Engineer: A phenylalanine sits on a helix of our target, a phosphohydrolase from a Lachnospiraceae bacterium, facing a 73-residue minibinder with two helices.

The target sequence is MATYLKTYSGLKLDPVHPEEKDICIRDIAHALSLVCRGNGQTTHFYSVGQHCLNCEREAFTRGYDKRIRLACLLHDAAEAYMSDLIRPIKVMMPEYSVMESRLLNVIFNKYGLSDLSEEEWKLVKEIDDVLLEVDLAELLKEPAPEHGYRCLKWPDISFRPFTEVEEAYIKKAEELGVLAE

The starting binder is LEHLKGMSRVEQTKALRAPGMKGFKELKEELTAEFKAQGLSERERKEKLDEELDPHMQPVSDDVDAKLDEINA

In silico complex, binder last:
Amino acid sequence: MATYLKTYSGLKLDPVHPEEKDICIRDIAHALSLVCRGNGQTTHFYSVGQHCLNCEREAFTRGYDKRIRLACLLHDAAEAYMSDLIRPIKVMMPEYSVMESRLLNVIFNKYGLSDLSEEEWKLVKEIDDVLLEVDLAELLKEPAPEHGYRCLKWPDISFRPFTEVEEAYIKKAEELGVLAE
Amino acid sequence: LEHLKGMSRVEQTKALRAPGMKGFKELKEELTAEFKAQGLSERERKEKLDEELDPHMQPVSDDVDAKLDEINA
Repeated sequence: MATYLKTYSGLKLDPVHPEEKDICIRDIAHALSLVCRGNGQTTHFYSVGQHCLNCEREAFTRGYDKRIRLACLLHDAAEAYMSDLIRPIKVMMPEYSVMESRLLNVIFNKYGLSDLSEEEWKLVKEIDDVLLEVDLAELLKEPAPEHGYRCLKWPDISFRPFTEVEEAYIKKAEELGVLAE
Repeated sequence: LEHLKGMSRVEQTKALRAPGMKGFKELKEELTAEFKAQGLSERERKEKLDEELDPHMQPVSDDVDAKLDEINA
């Protein structure tokens, strides 16, 4: 049994003890474009990668700087290696959350975001929550929020082929200062 | 720019952005009213606003990011 994940680009990542050298933006973009949100229960395929692009565009529209925009793009990047485990199950598996946080911290350290302030994190979290309202109403057919949608920019929740999402994700990361590897 | 170094990065961003956004609120309000008069839904209005406003916002964002790099280098 292998003790690592063989990544798309050919790196070997131990998800329990992740290291920056085994992480690259190409693997993140590729994997996130193929990881479904909502555990596949949405009306059509909608990837974590597409969600993260929408978060970055909302951050841009809100006038946030490139660090917050990159944090939005990368806030779910651990799911490139661990998938998107639904909350009712995740809360029953505390070791999963510990490993997920550790991996995300390594990813954030690699891309210069280790010193993101609590204030900045709250802005990232707010955007994520705001776009979740759209996902629940439009993709999971929950009632629309009574106060209306809080997003400033309507997210692209249409079906996109994963290769388009992957290419857009890499391009956005490069625009925000991530060197392609 | 020296007076900004004591602020949080979020506050610096707001301060640096404000001059480049002059008139932007009025433009956005005018476009929103126009799109409502056309019968566009809230969803459609947000989409059209993005298409019209992003080219105006991008240079402002780029300039702010460059200045933030200088202040926090």

Analyst: That residue is the target's Phe60. All structures and effects here come from a prediction model, and real binding could differ. Each design changes the template, the best binder so far.

Engineer: What does T13I+F24R+D65N do?

Analyst: It is predicted to weaken binding greatly. In the template, Thr13 grazes the target's Gly63 and Asp65, Phe24 has no steady partner, and the binder's own Asp65 forms a salt bridge with target Arg69. Asparagine gives up that charge, but with no reliable pose, the cause stays open.

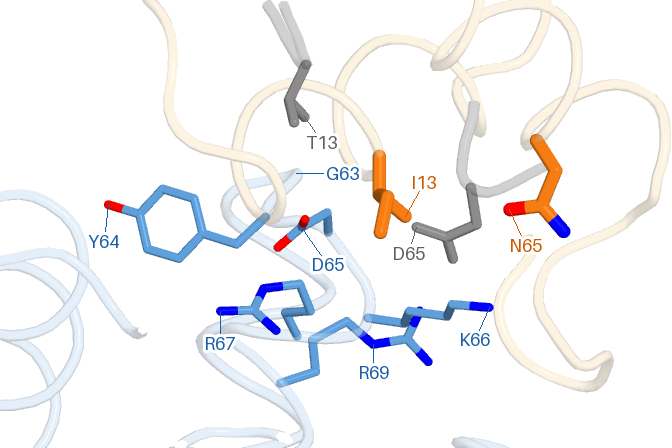
D65N and T13I near target Asp65, Lys66 and Arg69, with old side chains gray, new ones orange and target residues blue. Dashes in these pictures mark polar contacts in a single prediction; the text counts only contacts that most of the models share.

Engineer: And R9Y+R17T+E42K?

Analyst: Binding is predicted to diminish sharply. On the first helix, Arg9 pairs with target Asp65 and Arg17 rests against target Gly63; Glu42, on the second, only brushes target Tyr149. Tyrosine lacks the charge and threonine the reach, which may explain the loss.

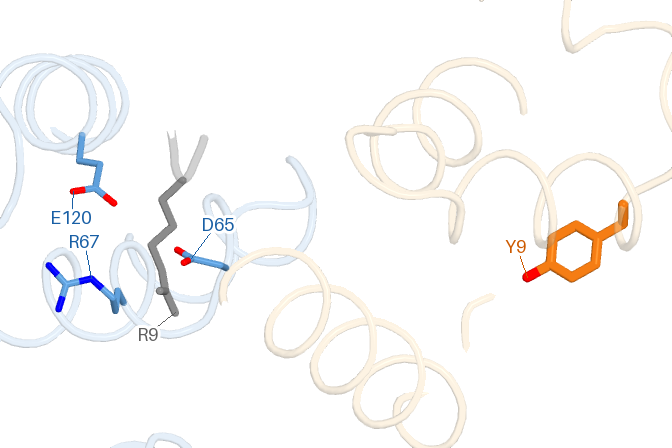
R9Y beside target Asp65, Arg67 and Glu120.

Engineer: How about Q12R+K46E+D63E?

Analyst: These are predicted to weaken binding severely. Of the three binder residues, only Lys46 holds steady contacts, hydrogen bonding to the backbone of target Cys151 and lying against Lys153 and Trp154. Glutamate cannot donate that bond, so it is my suspect.

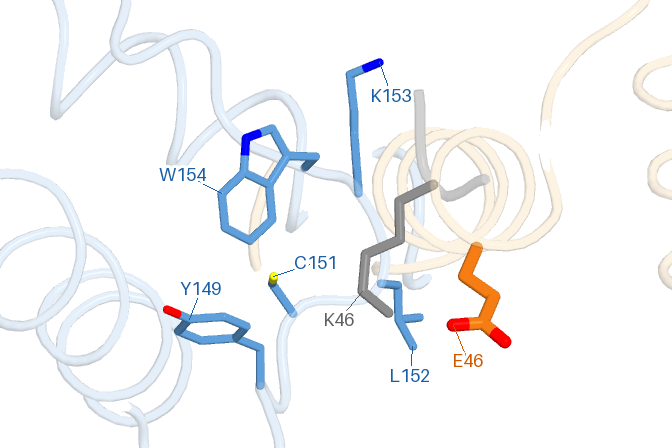
K46E with target Cys151, Lys153 and Trp154.

Engineer: What happens with V10L+M57E+L68F?

Analyst: The trio is predicted to diminish binding drastically. Val10 nestles against target Glu119 and Leu123, Met57 covers target Phe60 and Thr61, and Leu68 touches target Asp65. Two contacts become bulkier, while a charge against the phenyl ring is probably costly.

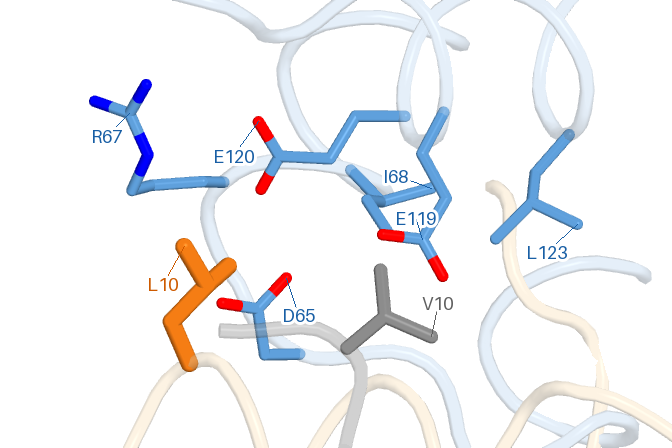
V10L among target Glu119, Glu120 and Leu123.

Engineer: And T13M+D50L+M57N?

Analyst: Binding is predicted to weaken heavily. Methionine replaces a marginal contact, leucine removes Asp50's salt bridge to target Lys153, and asparagine offers target Phe60 less nonpolar surface than Met57 does. Either of the last two could matter.

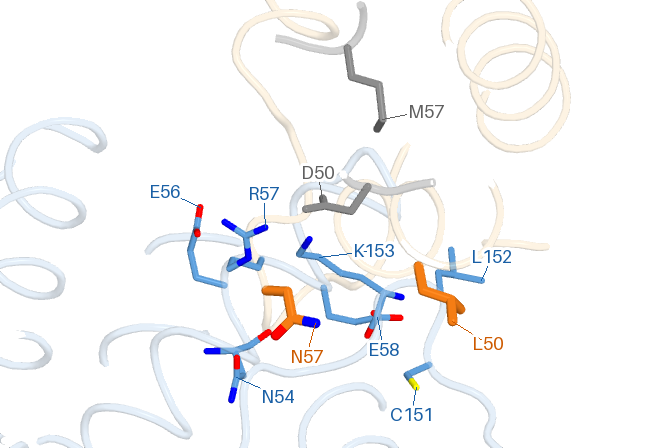
M57N and D50L, with target Arg57, Glu58 and Lys153.

Engineer: What of K46Y+D50E+D69N?

Analyst: This design is predicted to diminish binding greatly. Tyrosine puts a rigid ring where Lys46 meets the target's Cys151 loop. Glutamate lengthens the partner of target Lys153, and asparagine neutralizes Asp69, which pairs with target Lys66. Their effects can't be separated.

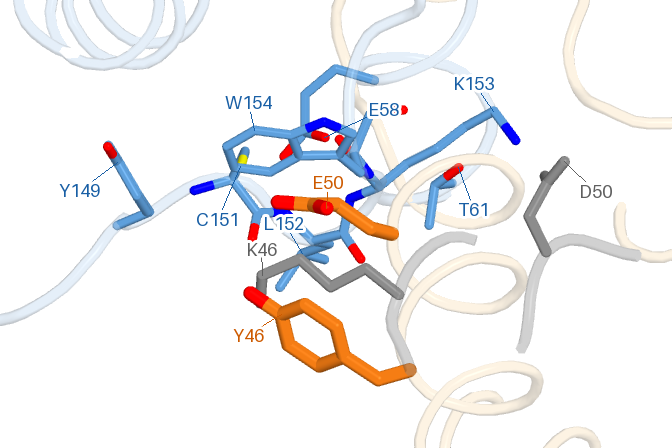
K46Y and D50E by target Cys151, Lys153 and Trp154.

Engineer: Where does R17L+R43Q+D65L land?

Analyst: It is predicted to weaken binding by a wide margin. Arg17 shortens beside target Gly63, and Arg43 loses the charge that pairs with target Glu138. At binder position 65, leucine's side chain can neither pair with target Arg69 nor hydrogen bond to the Lys66 backbone. So much lost polar contact may be the trouble.

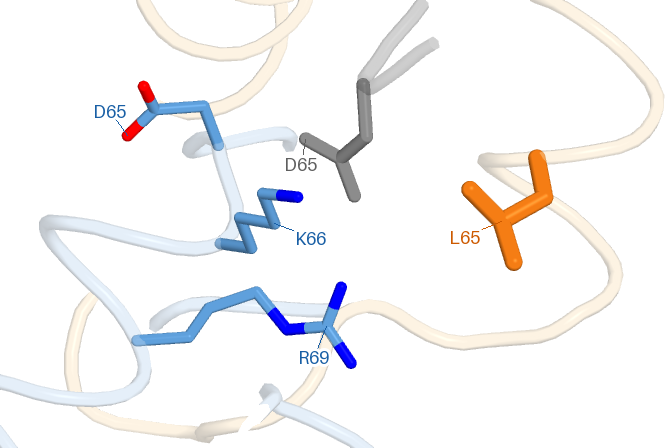
D65L facing target Asp65, Lys66 and Arg69.

Engineer: And E11K+T13I+D65N?

Analyst: That is predicted to strengthen binding, and it becomes the template. Ile13 settles against target Tyr64 and Asp65, where threonine hardly made contact. Asn65 gives up the Arg69 salt bridge but keeps the bond to the target's Lys66 backbone and now touches target Asp65, plausibly easier without a negative charge. Lys11 just skims target Glu119, which Glu11 did not steadily touch.

Elsewhere, Val10 gains target Glu120, Arg17 bonds to the backbone of target Arg62, and Met21 leans on that same residue. Arg43 leaves target Trp154, while Lys46 and Ser61 lose their hydrogen bonds. The first design also has T13I and D65N, with F24R instead of E11K, so their company evidently matters.

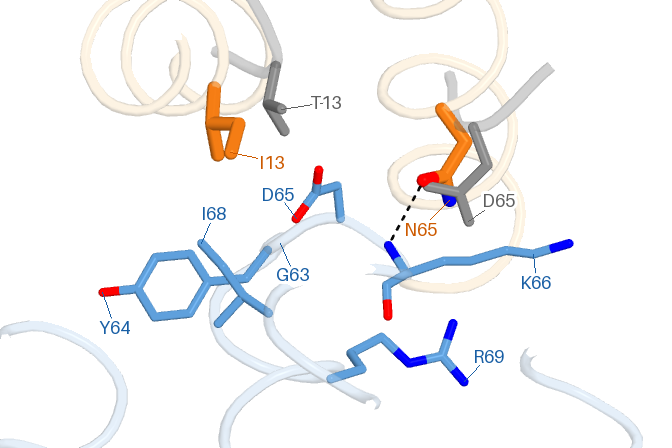
D65N and T13I against target Tyr64, Asp65 and Lys66.

Engineer: From that template, what does I13V+R17S+L68V do?

Analyst: It is predicted to diminish binding steeply. All three side chains shrink: Ile13 at target Tyr64, Arg17 at the target's Arg62 backbone and Leu68 at target Asp65. They probably fall short of that loop.

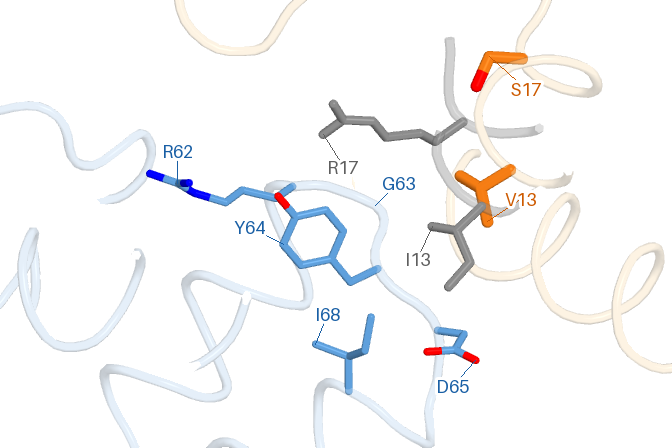
I13V and R17S along target Arg62, Gly63 and Tyr64.

Engineer: How does R17N+M21I+F24R fare?

Analyst: Binding is predicted to weaken greatly. Arg17 and Met21 both meet target Arg62, and Phe24 in this template touches target Thr61 and Leu152. Shorter asparagine and branched isoleucine may miss Arg62; the part played by the new arginine is unclear.

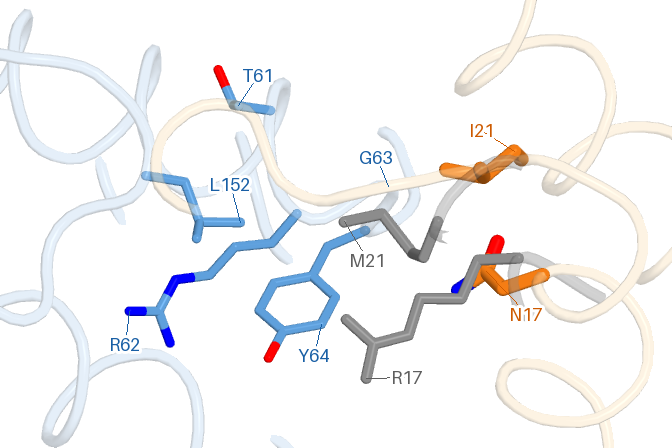
R17N and M21I near target Thr61, Arg62 and Gly63.

Engineer: And K14V+K28A+L68F?

Analyst: Together they are predicted to diminish binding severely. Lys14 only grazes target Leu123, but Lys28 donates a hydrogen bond to the backbone of target Leu152, which alanine's side chain cannot. Phenylalanine may also crowd target Asp65, though no dependable pose confirms it.

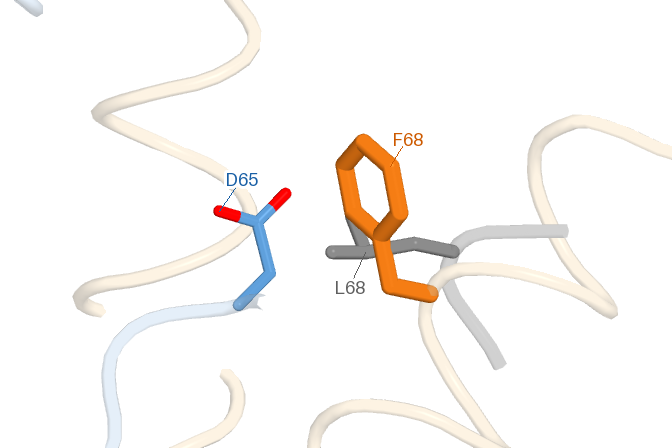
L68F next to target Asp65.

Engineer: What about R9H+K46Y+Q58V?

Analyst: The set is predicted to weaken binding drastically. Histidine, shorter and mostly neutral, is unlikely to keep Arg9's salt bridge with target Asp65. The other substitutions put stiffer side chains where Lys46 lies on target Trp154 and Gln58 on target Phe60, perhaps fitting those rings less well.

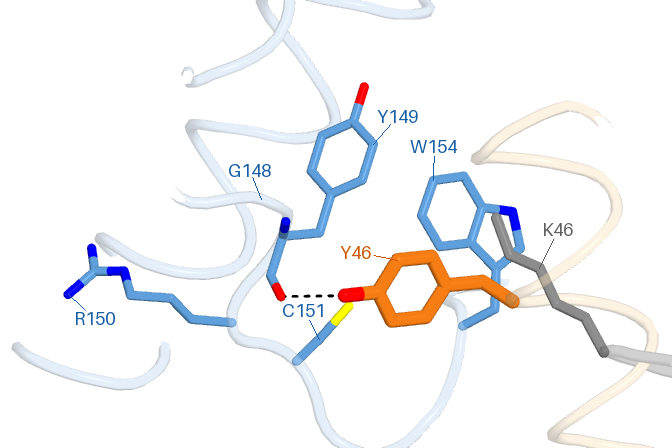
K46Y beside target Tyr149, Cys151 and Trp154.

Engineer: And F24Y+D54Y+M57V?

Analyst: Binding is predicted to diminish greatly. Position 24 gains a hydroxyl near target Thr61 and Leu152, Asp54 loses the charge that now pairs with target Lys153, and Met57 shortens at target Phe60. The last two look the likelier causes.

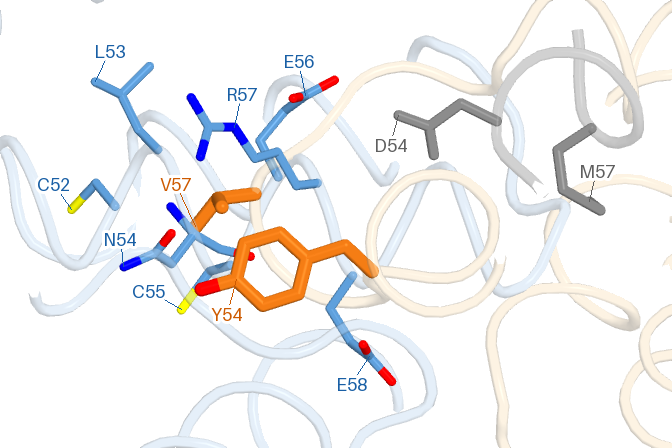
M57V and D54Y, with target Glu56, Arg57 and Glu58.

Engineer: What comes of K14V+D54W+Q58F?

Analyst: It is predicted to weaken binding sharply. Valine alters a faint contact with target Leu123, tryptophan removes Asp54's salt bridge, and phenylalanine replaces Gln58 against target Phe60. Aromatic rings can stack, but here their bulk or the missing charge may outweigh that.

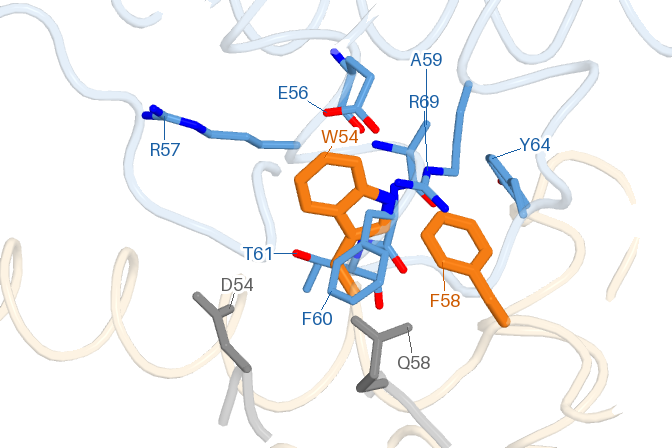
D54W and Q58F around target Arg57, Phe60 and Thr61.

Engineer: And F24R+E26K+P55A?

Analyst: This one is predicted to boost binding and becomes the template. Like Phe24, Arg24 rests on target Thr61, but it hydrogen bonds to the backbone of target Leu152 where the ring only packed. Meanwhile Asp50 slips from target Lys153, and Met57 from Thr61.

Neither Lys26 nor Ala55 has a steady target contact, and nor do the residues they replace, though removing proline may stabilize the second helix. F24R also appears in two weakened designs, so it can't take the credit alone.

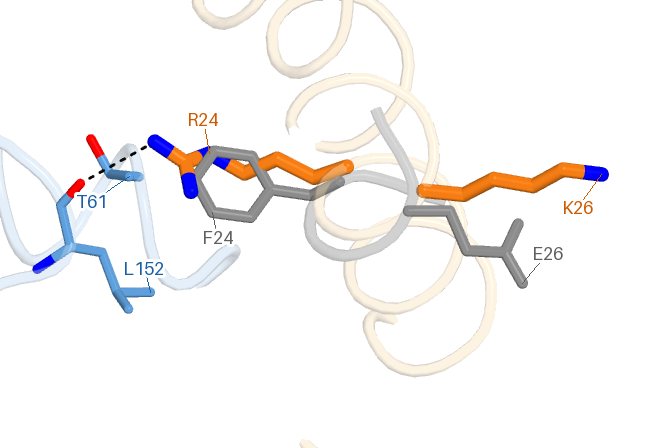
F24R and E26K, with target Thr61 and Leu152.

Engineer: What does V10N+R17D+D50Y do to that template?

Analyst: It is predicted to diminish binding heavily. Asparagine makes Val10's contact with target Leu123 polar, and aspartate cannot donate Arg17's bond to the target's Arg62 backbone. Both seem likelier causes than tyrosine, since Asp50 now scarcely meets target Lys153.

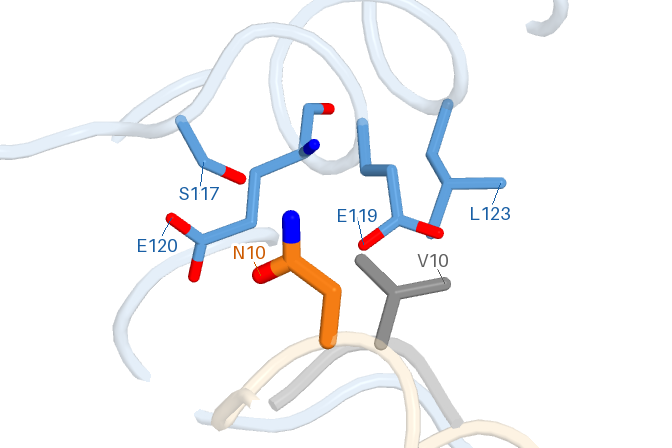
V10N by target Glu119, Glu120 and Leu123.

Engineer: Which design is best overall?

Analyst: The one carrying E11K+T13I+F24R+E26K+P55A+D65N. It has a confidently modelled interface and is predicted to strengthen binding greatly over the start.

Its sequence is LEHLKGMSRVKQIKALRAPGMKGRKKLKEELTAEFKAQGLSERERKEKLDEELDAHMQPVSDDVNAKLDEINA

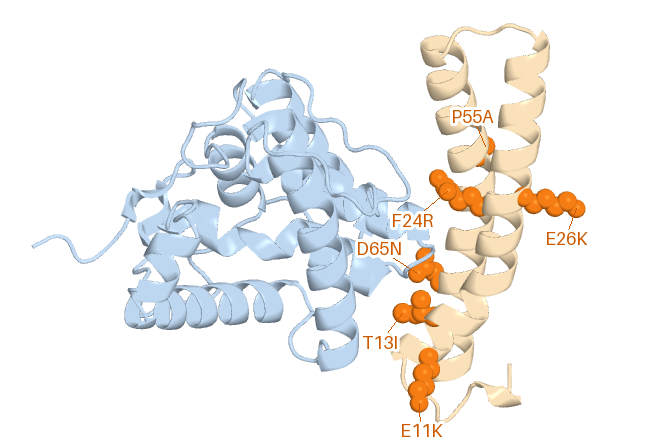
The final complex, target in pale blue and binder in pale orange, with side chains that differ from the start as orange spheres.

Engineer: So what does this target want from a binder?

Analyst: The predictions favor a close fit along the target's stretch from Phe60 to Arg69. On the binder's first helix, that means a positive Arg9 for target Asp65 and Glu120, a compact nonpolar Val10 by Leu123, and Ile13 against Tyr64. Long side chains follow: Met21 to touch target Arg62, and Arg17 and Arg24 to donate bonds to the backbones of Arg62 and Leu152.

On the second helix, they favor flexible Lys46 on target Trp154 and acidic Asp54 for Lys153. Met57, Gln58 and Ser61 surround target Phe60, with the serine again bonding to Arg69. Neutral, polar Asn65 meets the target's Lys66 backbone, and Leu68 covers target Asp65.

They disfavor designs that shorten Arg17 or Met57, remove the charge of Arg9 or Asp54, or put aromatic rings at binder positions 46, 54, 58 or 68. Every substitution comes with others, so these preferences are inferences about combinations.